# Designing a minibinder against a SpoIIAA-like protein

The starting design was a 90-residue minibinder set against a SpoIIAA-like protein from Mariprofundus sp. NF. All the structures and outcomes here were predicted by computer, and none was tested experimentally.

The target: MEEHGFVLIKLFGVVDDKTLLDLVTSHAEKTQSIPDMKEFIDCREISNIDELTVHGVRHVANHIGDKPEWLLALLINDTPLLQGMAEGYRASSLEQRKDVKIFTELNEAISWITQGEDELASAITAFIN

The starting binder: MSKFELAFDNPDEAAELLESIDLSPEEAKKLIEFLAGYFGSGLQVEAMKIDPKKNKAIVKFSNRNGNFKMIIMFFFKSKKSKEKFLESLQ

Folding the sequences together gives this model.
Amino acid sequence: MEEHGFVLIKLFGVVDDKTLLDLVTSHAEKTQSIPDMKEFIDCREISNIDELTVHGVRHVANHIGDKPEWLLALLINDTPLLQGMAEGYRASSLEQRKDVKIFTELNEAISWITQGEDELASAITAFIN
Amino acid sequence: MSKFELAFDNPDEAAELLESIDLSPEEAKKLIEFLAGYFGSGLQVEAMKIDPKKNKAIVKFSNRNGNFKMIIMFFFKSKKSKEKFLESLQ
């Protein structure tokens, strides 16, 4: 049975093009030697994206690098703007990942990224809360 | 102040606490240094918390003006996954 590292990220507050670029490039650089990571990003506490653009999201997505065994679950609030931004990120990064999925329901995101492993699901629930 | 918050305020206590949750002192220092330097510009570490019941570390970052924050946690399902991850930190 293969075992993987797991990364949980929760974002809060104002996200603009520069902040997103700095975050993603640093994260990608720091994790570039890890071939098979599962990643869960909770974006529900982002309060302002007025300065985040579709161009900025696509640019950042192209800076991730090739990580063909990584999985990413993006958890967002269900609004058309956030759905569009998240889809732009997913579409631009999908060929560089094993899979990228967007969720608006916490339990669905947990179920997908943990693949039914109860201990990992409990850890995510404790972290989020 | 919780025990986890005190451990992050005192690096020697953080290393000792991580040892008690099945991390060697060397592994604990490597993980703490990795997390402390995670973002070299634009973001600053506000706090680190360690849960002695599980192999995890939680780090909180903010930008200079405080209007963006991020919490990141590394979690390992097993000792084998932990060792694989720590070997990948280069």
């Amino acid at each position: 049975m293969e075992e993987h590292g797991f990364v949980l990220i929760k974002l809060f507050g104002v996200v603009d093009d520069k902040t997103l670029l700095d975050l993603v490039t640093s994260h990608a650089e720091k994790t570039q030697s890890i071939p098979d990571m599962k990643e869960f990003i909770d974006c529900r506490e982002i309060s302002n994206i007025d300065e985040l653009t579709v161009h900025g999201v696509r640019h950042v997505a192209n800076h991730i690098g090739d990580k063909p065994e990584w999985l990413l679950a993006l958890l967002i609030n269900d609004t058309p703007l956030l759905q569009g931004m998240a889809e732009g990120y997913r579409a631009s990064s999908l060929e560089q990942r094993k899979d990228v999925k967007i969720f608006t329901e916490l339990n669905e995101a947990i179920s997908w990224i943990t693949q039914g492993e109860d201990e990992l699901a409990s850890a995510i629930t404790a972290f989020i809360n | 102040m919780s025990k986890f918050e005190l451990a992050f305020d005192n690096p020697d206590e953080a290393a000792e606490l991580l040892e008690s949750i099945d991390l060697s002192p060397e592994e604990a220092k490597k993980l703490i240094e990795f997390l402390a330097g995670y973002f070299g510009s634009g973001l600053q570490v506000e706090a680190m918390k360690i849960d002695p019941k599980k192999n995890k570390a939680i780090v909180k970052f903010s930008n200079r003006n405080g209007n963006f924050k991020m919490i990141i946690m590394f979690f390992f399902k097993s000792k084998k996954s932990k060792e694989k991850f720590l070997e990948s930190l280069q």

The binder laid its third strand along the target's edge, with backbone hydrogen bonds running from target Phe6 to Val14. On one side, binder Phe34 and Tyr38 met the target helix carrying His27 and Lys30. On the other, binder Ile71, Met73 and Phe75 met the helix carrying Leu120 and Phe127. Every mutation that follows was made in the binder.

## 1. K54M

We begin with K54M, at a loop lysine that had no steady contact with the target. The predicted affinity exceeded that of the starting design, making this the running best. Methionine made no steady contact either, so the contacts do not explain the gain.

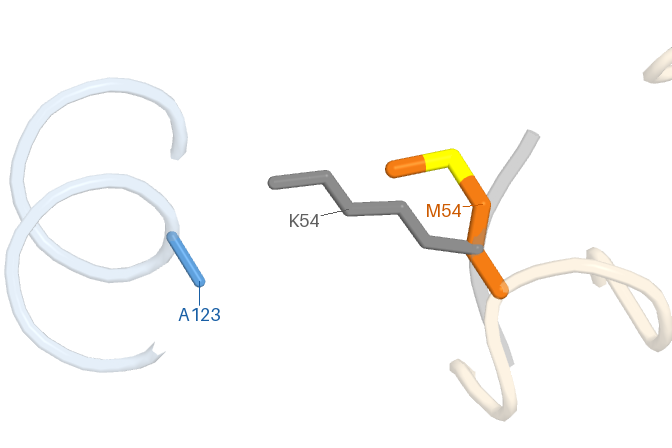
K54M near target Ala123, with the old side chain gray, the new one orange and target residues blue. These views use one predicted model apiece and draw its polar contacts as dashes; the text counts only contacts that most of the models share.

## 2. M73Y

Binder Met73, in the paired strand, hydrogen-bonded to the backbone of target Leu8 and packed against Leu8 and Phe127. Following M73Y, modelled binding was greatly impaired, and methionine stayed. Tyrosine kept those contacts, so the cause is not obvious. Perhaps a rigid ring fitted less comfortably than a flexible chain.

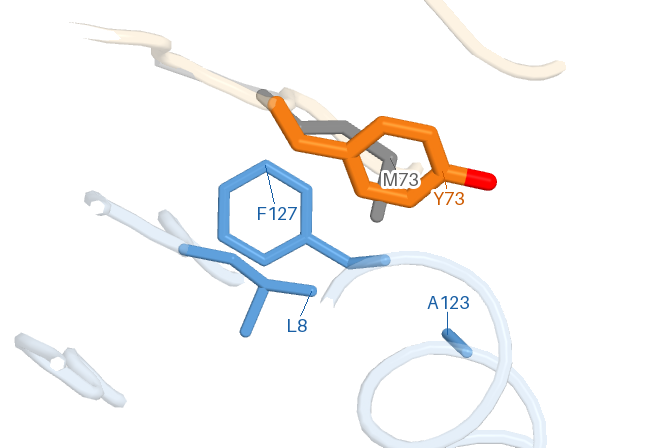
M73Y with target Leu8, Ala123 and Phe127.

## 3. N67D, F75L and S81H

Binder Asn67 paired with target Val14, Phe75 touched target Phe6, Leu120 and Ala123, and Ser81 only grazed target Glu3 through Gly5. This variant brought a predicted gain in affinity, and all three mutations were carried forward.

Asp67 preserved the pairing. Leu75 kept its backbone bond to target Phe6 but packed only against Leu120. His81 hydrogen-bonded to the backbone of target Glu3 and rested against Glu3 and His4. That longer reach may have helped, though we cannot separate the three effects.

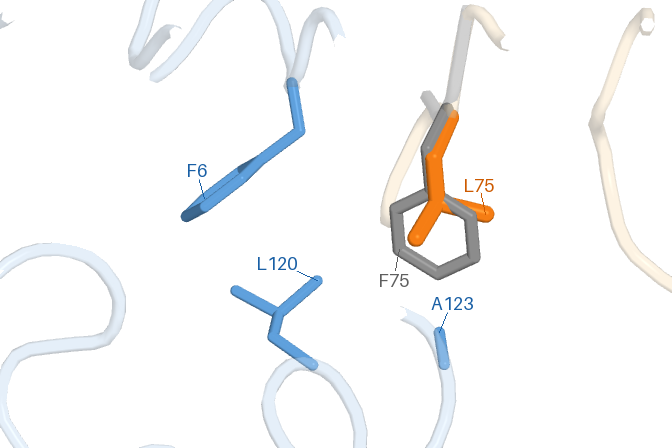
F75L with target Phe6, Leu120 and Ala123.

## 4. F74L

Binder Phe74 lay against target Val7. The computed affinity with F74L trailed that of the running best, so phenylalanine remained. Leucine still reached Val7, but binder Tyr38 and Phe39 lost packing against the target helix. The larger ring may have helped seat the whole binder.

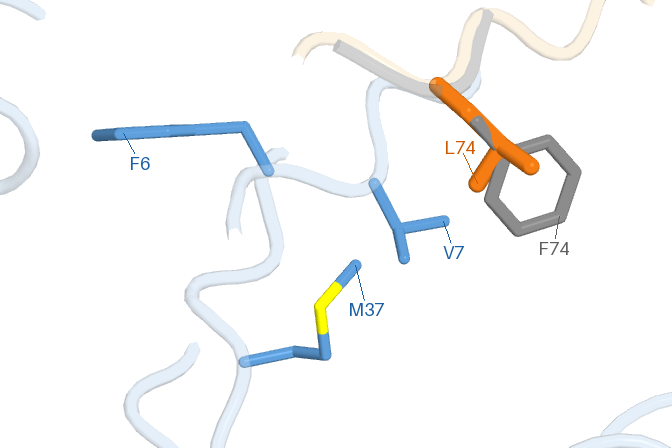
F74L with target Phe6, Val7 and Met37.

## 5. G37P

Binder Gly37, in the third helix, just brushed target Lys30. After G37P, the complex was predicted to bind far more weakly, and the mutation was dropped. Proline packed against Lys30, but binder Phe39 lost target Ser26, and binder His81 lost its packing on target Glu3. Proline restricts the backbone and lacks an amide hydrogen, so it probably distorted the helix end.

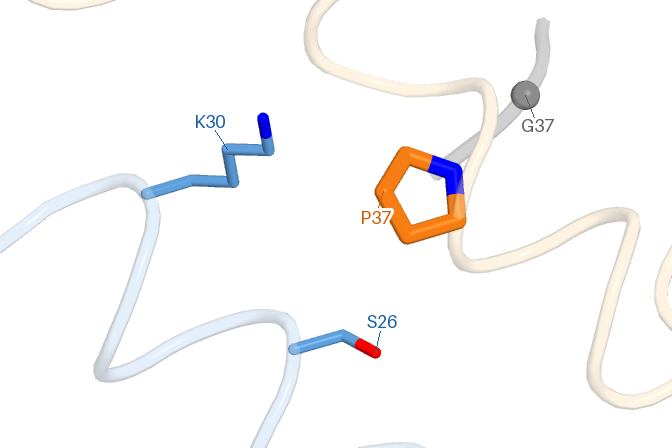
G37P with target Ser26 and Lys30, the old binder laid onto the new pose.

## 6. Y38F, S41R and M70F

Binder Tyr38 hydrogen-bonded to target His27 and packed against His27 and Lys30. Binder Ser41 had no steady partner, while Met70 touched target Ile9 and Leu11. The prediction was a large loss in affinity, and the variant was set aside. No reliable binding arrangement emerged. A missing hydroxyl at 38 or crowding at 70 could have contributed.

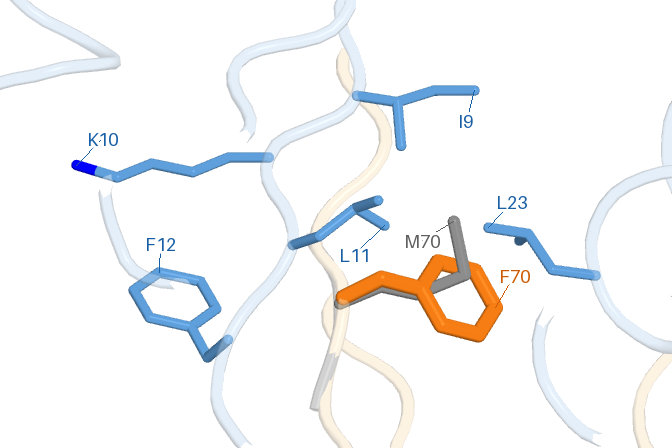
M70F with target Ile9, Lys10, Leu11, Phe12 and Leu23.

## 7. M73Y

M73Y returned on the current running best, where methionine still lay against target Leu8 and Phe127. Predicted affinity fell far behind, and Met73 was retained. Tyrosine held the local contacts, but binder Phe39 lost target Leu23 and Ser26, and binder Leu75 lost target Leu120. Accommodating the ring may have shifted the binder.

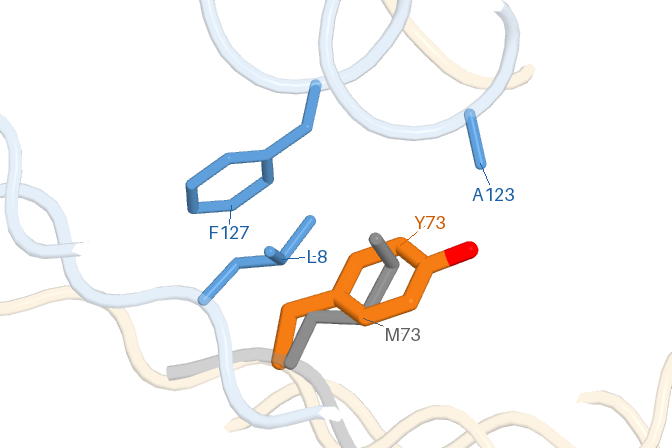
M73Y with target Leu8, Ala123 and Phe127.

## 8. I71E

Binder Ile71 paired with the backbone of target Lys10 and packed against Phe12 and Phe127. Following I71E, modelled binding was impaired, so isoleucine stayed. Glutamate kept the pairing and the Phe12 contact but lost Phe127, which binder Ile58 now touched. A charged side chain probably suited this aromatic patch poorly.

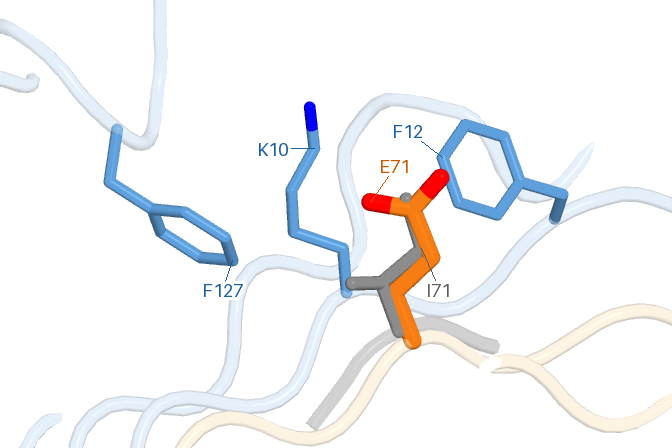
I71E with target Lys10, Phe12 and Phe127.

## 9. Y38F, M70F and I71E

These mutations replaced the binder's partners for target His27, for Ile9 and Leu11, and for Phe12 and Phe127, respectively. The variant showed a large predicted loss in affinity and was discarded. Its placement on the target was too uncertain to interpret, and M70F, never tested alone, cannot be singled out.

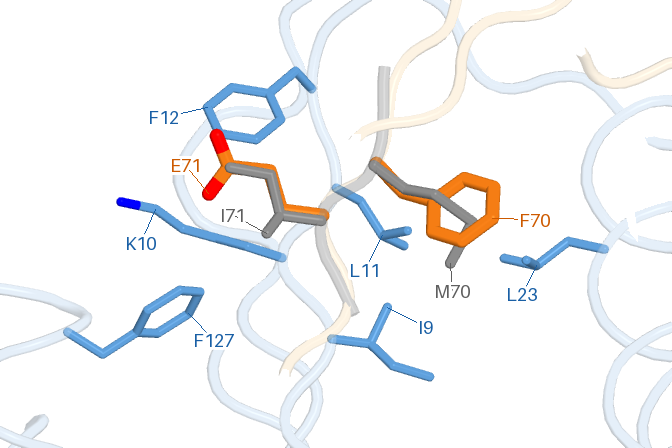
I71E and M70F with target Ile9, Leu11, Phe12, Leu23 and Phe127.

## 10. Y38F

Alone, Y38F removed just the hydroxyl from the binder residue that hydrogen-bonded to target His27 and leaned on Lys30. The expected affinity was far below that of the running best, which kept its tyrosine. Phenylalanine made no steady target contact, and binder Phe39 lost target Ser26. The hydrogen bond apparently held the ring in place, which could also account for much of the loss in variants 6 and 9.

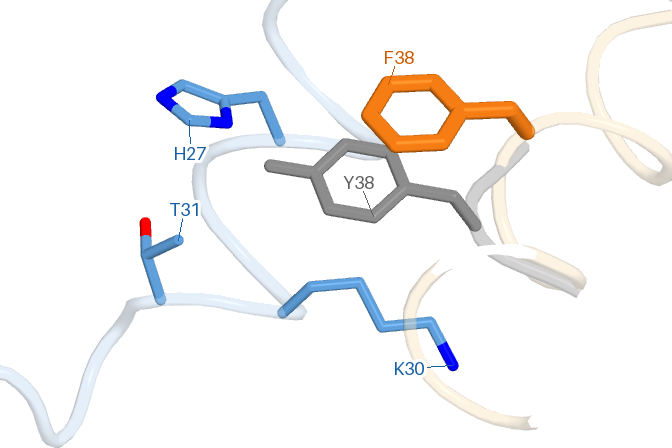
Y38F with target His27, Lys30 and Thr31.

## 11. Y38H, L43F and I72L

Here the same Tyr38 changed along with binder Leu43, a loop residue without a steady partner, and Ile72, which touched target Ile9. Modelled binding improved, and this variant became the running best.

Histidine, a ring with polar atoms of its own, kept the hydrogen bond to target His27 and the packing on His27 and Lys30. Backbone-mediated bonds now linked binder His38 and Gly40 to target Ser26. Binder Phe43 settled against target Thr19, Asp22 and Leu23, while Leu72 only skimmed the target strand. A broader hold on the helix plausibly explains the gain, although no mutation was isolated.

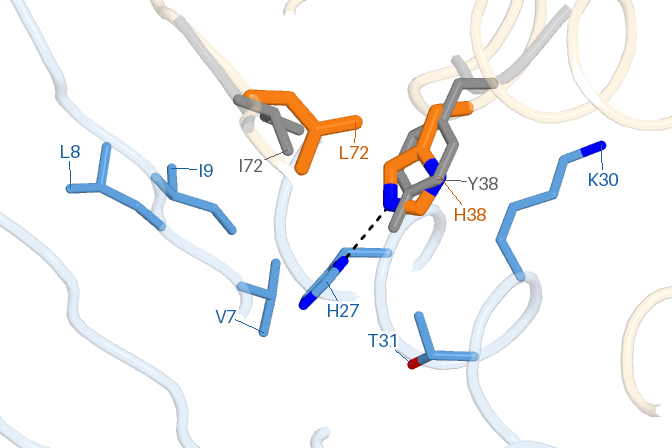
Y38H and I72L with target Val7, Leu8, Ile9, His27, Lys30 and Thr31.

## 12. S41R, K56L and M73Y

Binder Ser41 and Lys56 had no steady partners, and Met73 now packed against target Phe6, Leu8 and Phe127. This combination gave a computed loss in affinity and was not kept.

Arg41 found no partner. Leu56 reached target Phe127, but binder Ile58 and Tyr73 no longer did, and the tyrosine packed against target Leu8 and Ile128. Given its earlier showing, tyrosine was the likeliest liability.

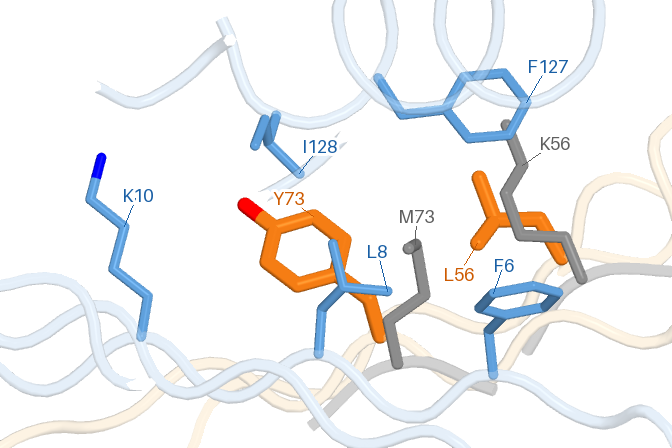
M73Y and K56L with target Phe6, Leu8, Phe127 and Ile128.

## 13. F34S, L72F and L75Q

Binder Phe34 rested on target Lys30, Leu72 skimmed the target strand, and Leu75 paired with and packed against target Phe6. Predicted affinity trailed that of the running best, which stood unchanged.

Phe72 gained packing on target Val7 and Ile9. However, Ser34 lost target Lys30, Gln75 kept only its backbone bond, and binder Lys77 lost its salt bridge to target Glu117. Together, those losses may have outweighed the new packing.

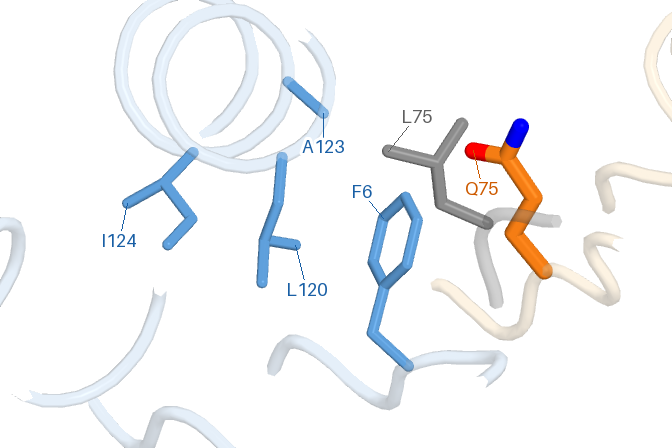
L75Q with target Phe6, Leu120, Ala123 and Ile124.

## 14. F68N

Binder Phe68, at the start of the paired strand, nestled among target Leu11, Val15, Thr19 and Leu23. Following F68N, predicted binding was severely impaired, and phenylalanine was retained. The binder had no dependable position on the target. A small polar amide presumably could not fill this largely hydrophobic pocket.

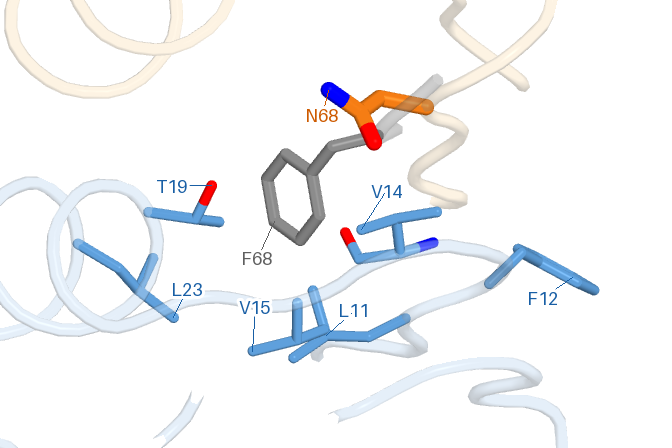
F68N with target Leu11, Val15, Thr19 and Leu23.

## 15. F34Y, H38F and H81D

Binder Phe34 touched target Lys30, His38 hydrogen-bonded to target Ser26 and His27, and His81 to target Glu3. The variant came out with a large predicted loss in affinity and went no further.

Tyr34 picked up a hydrogen bond to target His27, but Phe38 offered only packing, and binder Gly40 lost its bond to target Ser26. Asp81 lost its hydrogen bond and placed an acid beside target Glu3. The result fits a need for polarity at 38, though charge repulsion may have contributed.

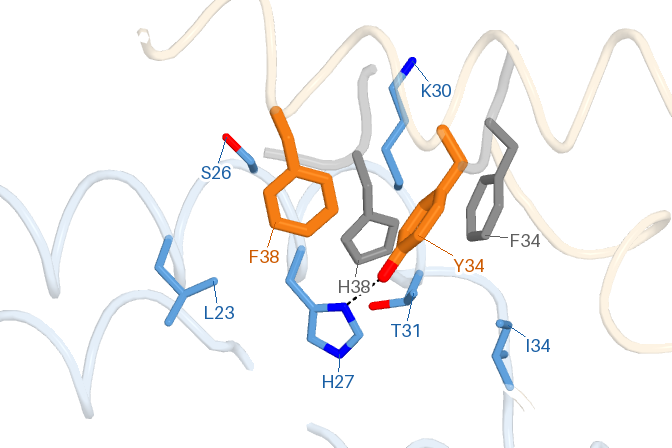
H38F and F34Y with target Leu23, Ser26, His27 and Lys30.

## 16. H38Q, F74V and F85I

Alongside His38, the partner of target Ser26, His27 and Lys30, this variant changed binder Phe74, on target Val7 and Met37, and Phe85, on target Ile34. Computed affinity fell far short of the running best, and all three mutations were dropped.

Gln38 still hydrogen-bonded to target Ser26 and His27 but lacked the ring's packing. Val74 and Ile85 scarcely reached the target. With three aromatic rings gone, hydrogen bonds were apparently not enough.

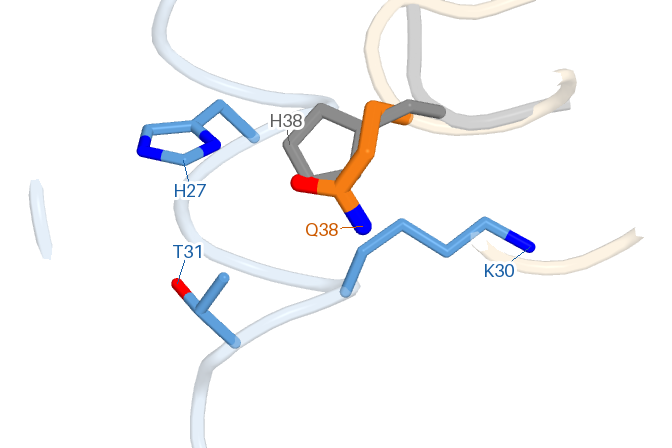
H38Q with target His27, Lys30 and Thr31.

## 17. F68L, L72I and F76Y

Binder Phe68 filled the pocket beside target Leu11 and Val15, Leu72 grazed the target strand, and Phe76 had no steady partner. With these mutations, modelled binding was greatly impaired, and the running best held. No trustworthy arrangement was found. Isoleucine at 72 had served in earlier designs, so suspicion falls on the smaller Leu68, although Tyr76 cannot be excluded.

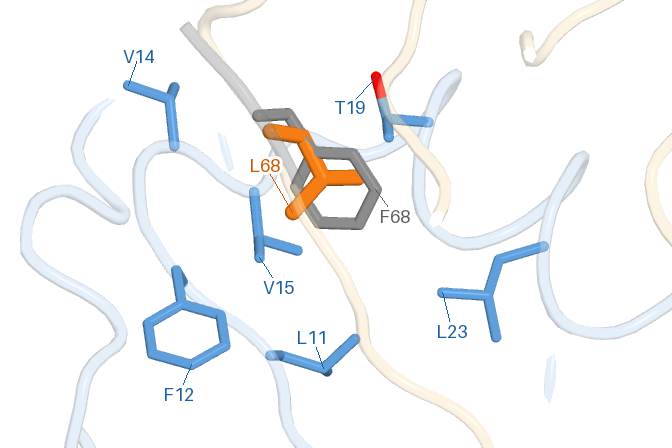
F68L with target Leu11, Val15, Thr19 and Leu23.

## What this target wants

The overall best was variant 11, carrying K54M, N67D, F75L, S81H, Y38H, L43F and I72L. Its interface was confidently modelled, and its predicted binding far exceeded that of the start.

The final binder: MSKFELAFDNPDEAAELLESIDLSPEEAKKLIEFLAGHFGSGFQVEAMKIDPKMNKAIVKFSNRNGDFKMILMFLFKSKKHKEKFLESLQ

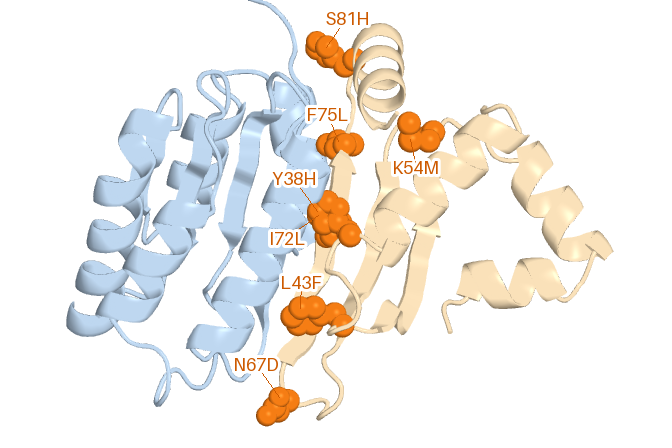
The final complex, with the target pale blue, the binder pale orange and side chains that differ from the start as orange spheres.

The predictions favored a binder strand paired along target Phe6 to Val14 and lined with hydrophobic side chains. On the binder, that meant phenylalanine at 68 for the pocket, isoleucine at 71 and flexible methionine at 73 against target Phe127, and phenylalanine at 74 over target Val7.

At binder position 38, they favored a ring able to hydrogen-bond to target His27, either tyrosine or histidine. Binder Phe43 on the same helix and His81 beside target Glu3 also belonged to the best design, though each arrived with other mutations.

On the same computed evidence, the binder should avoid phenylalanine at 38, proline at 37, glutamate at 71, tyrosine at 73, and smaller side chains at 68 or 74.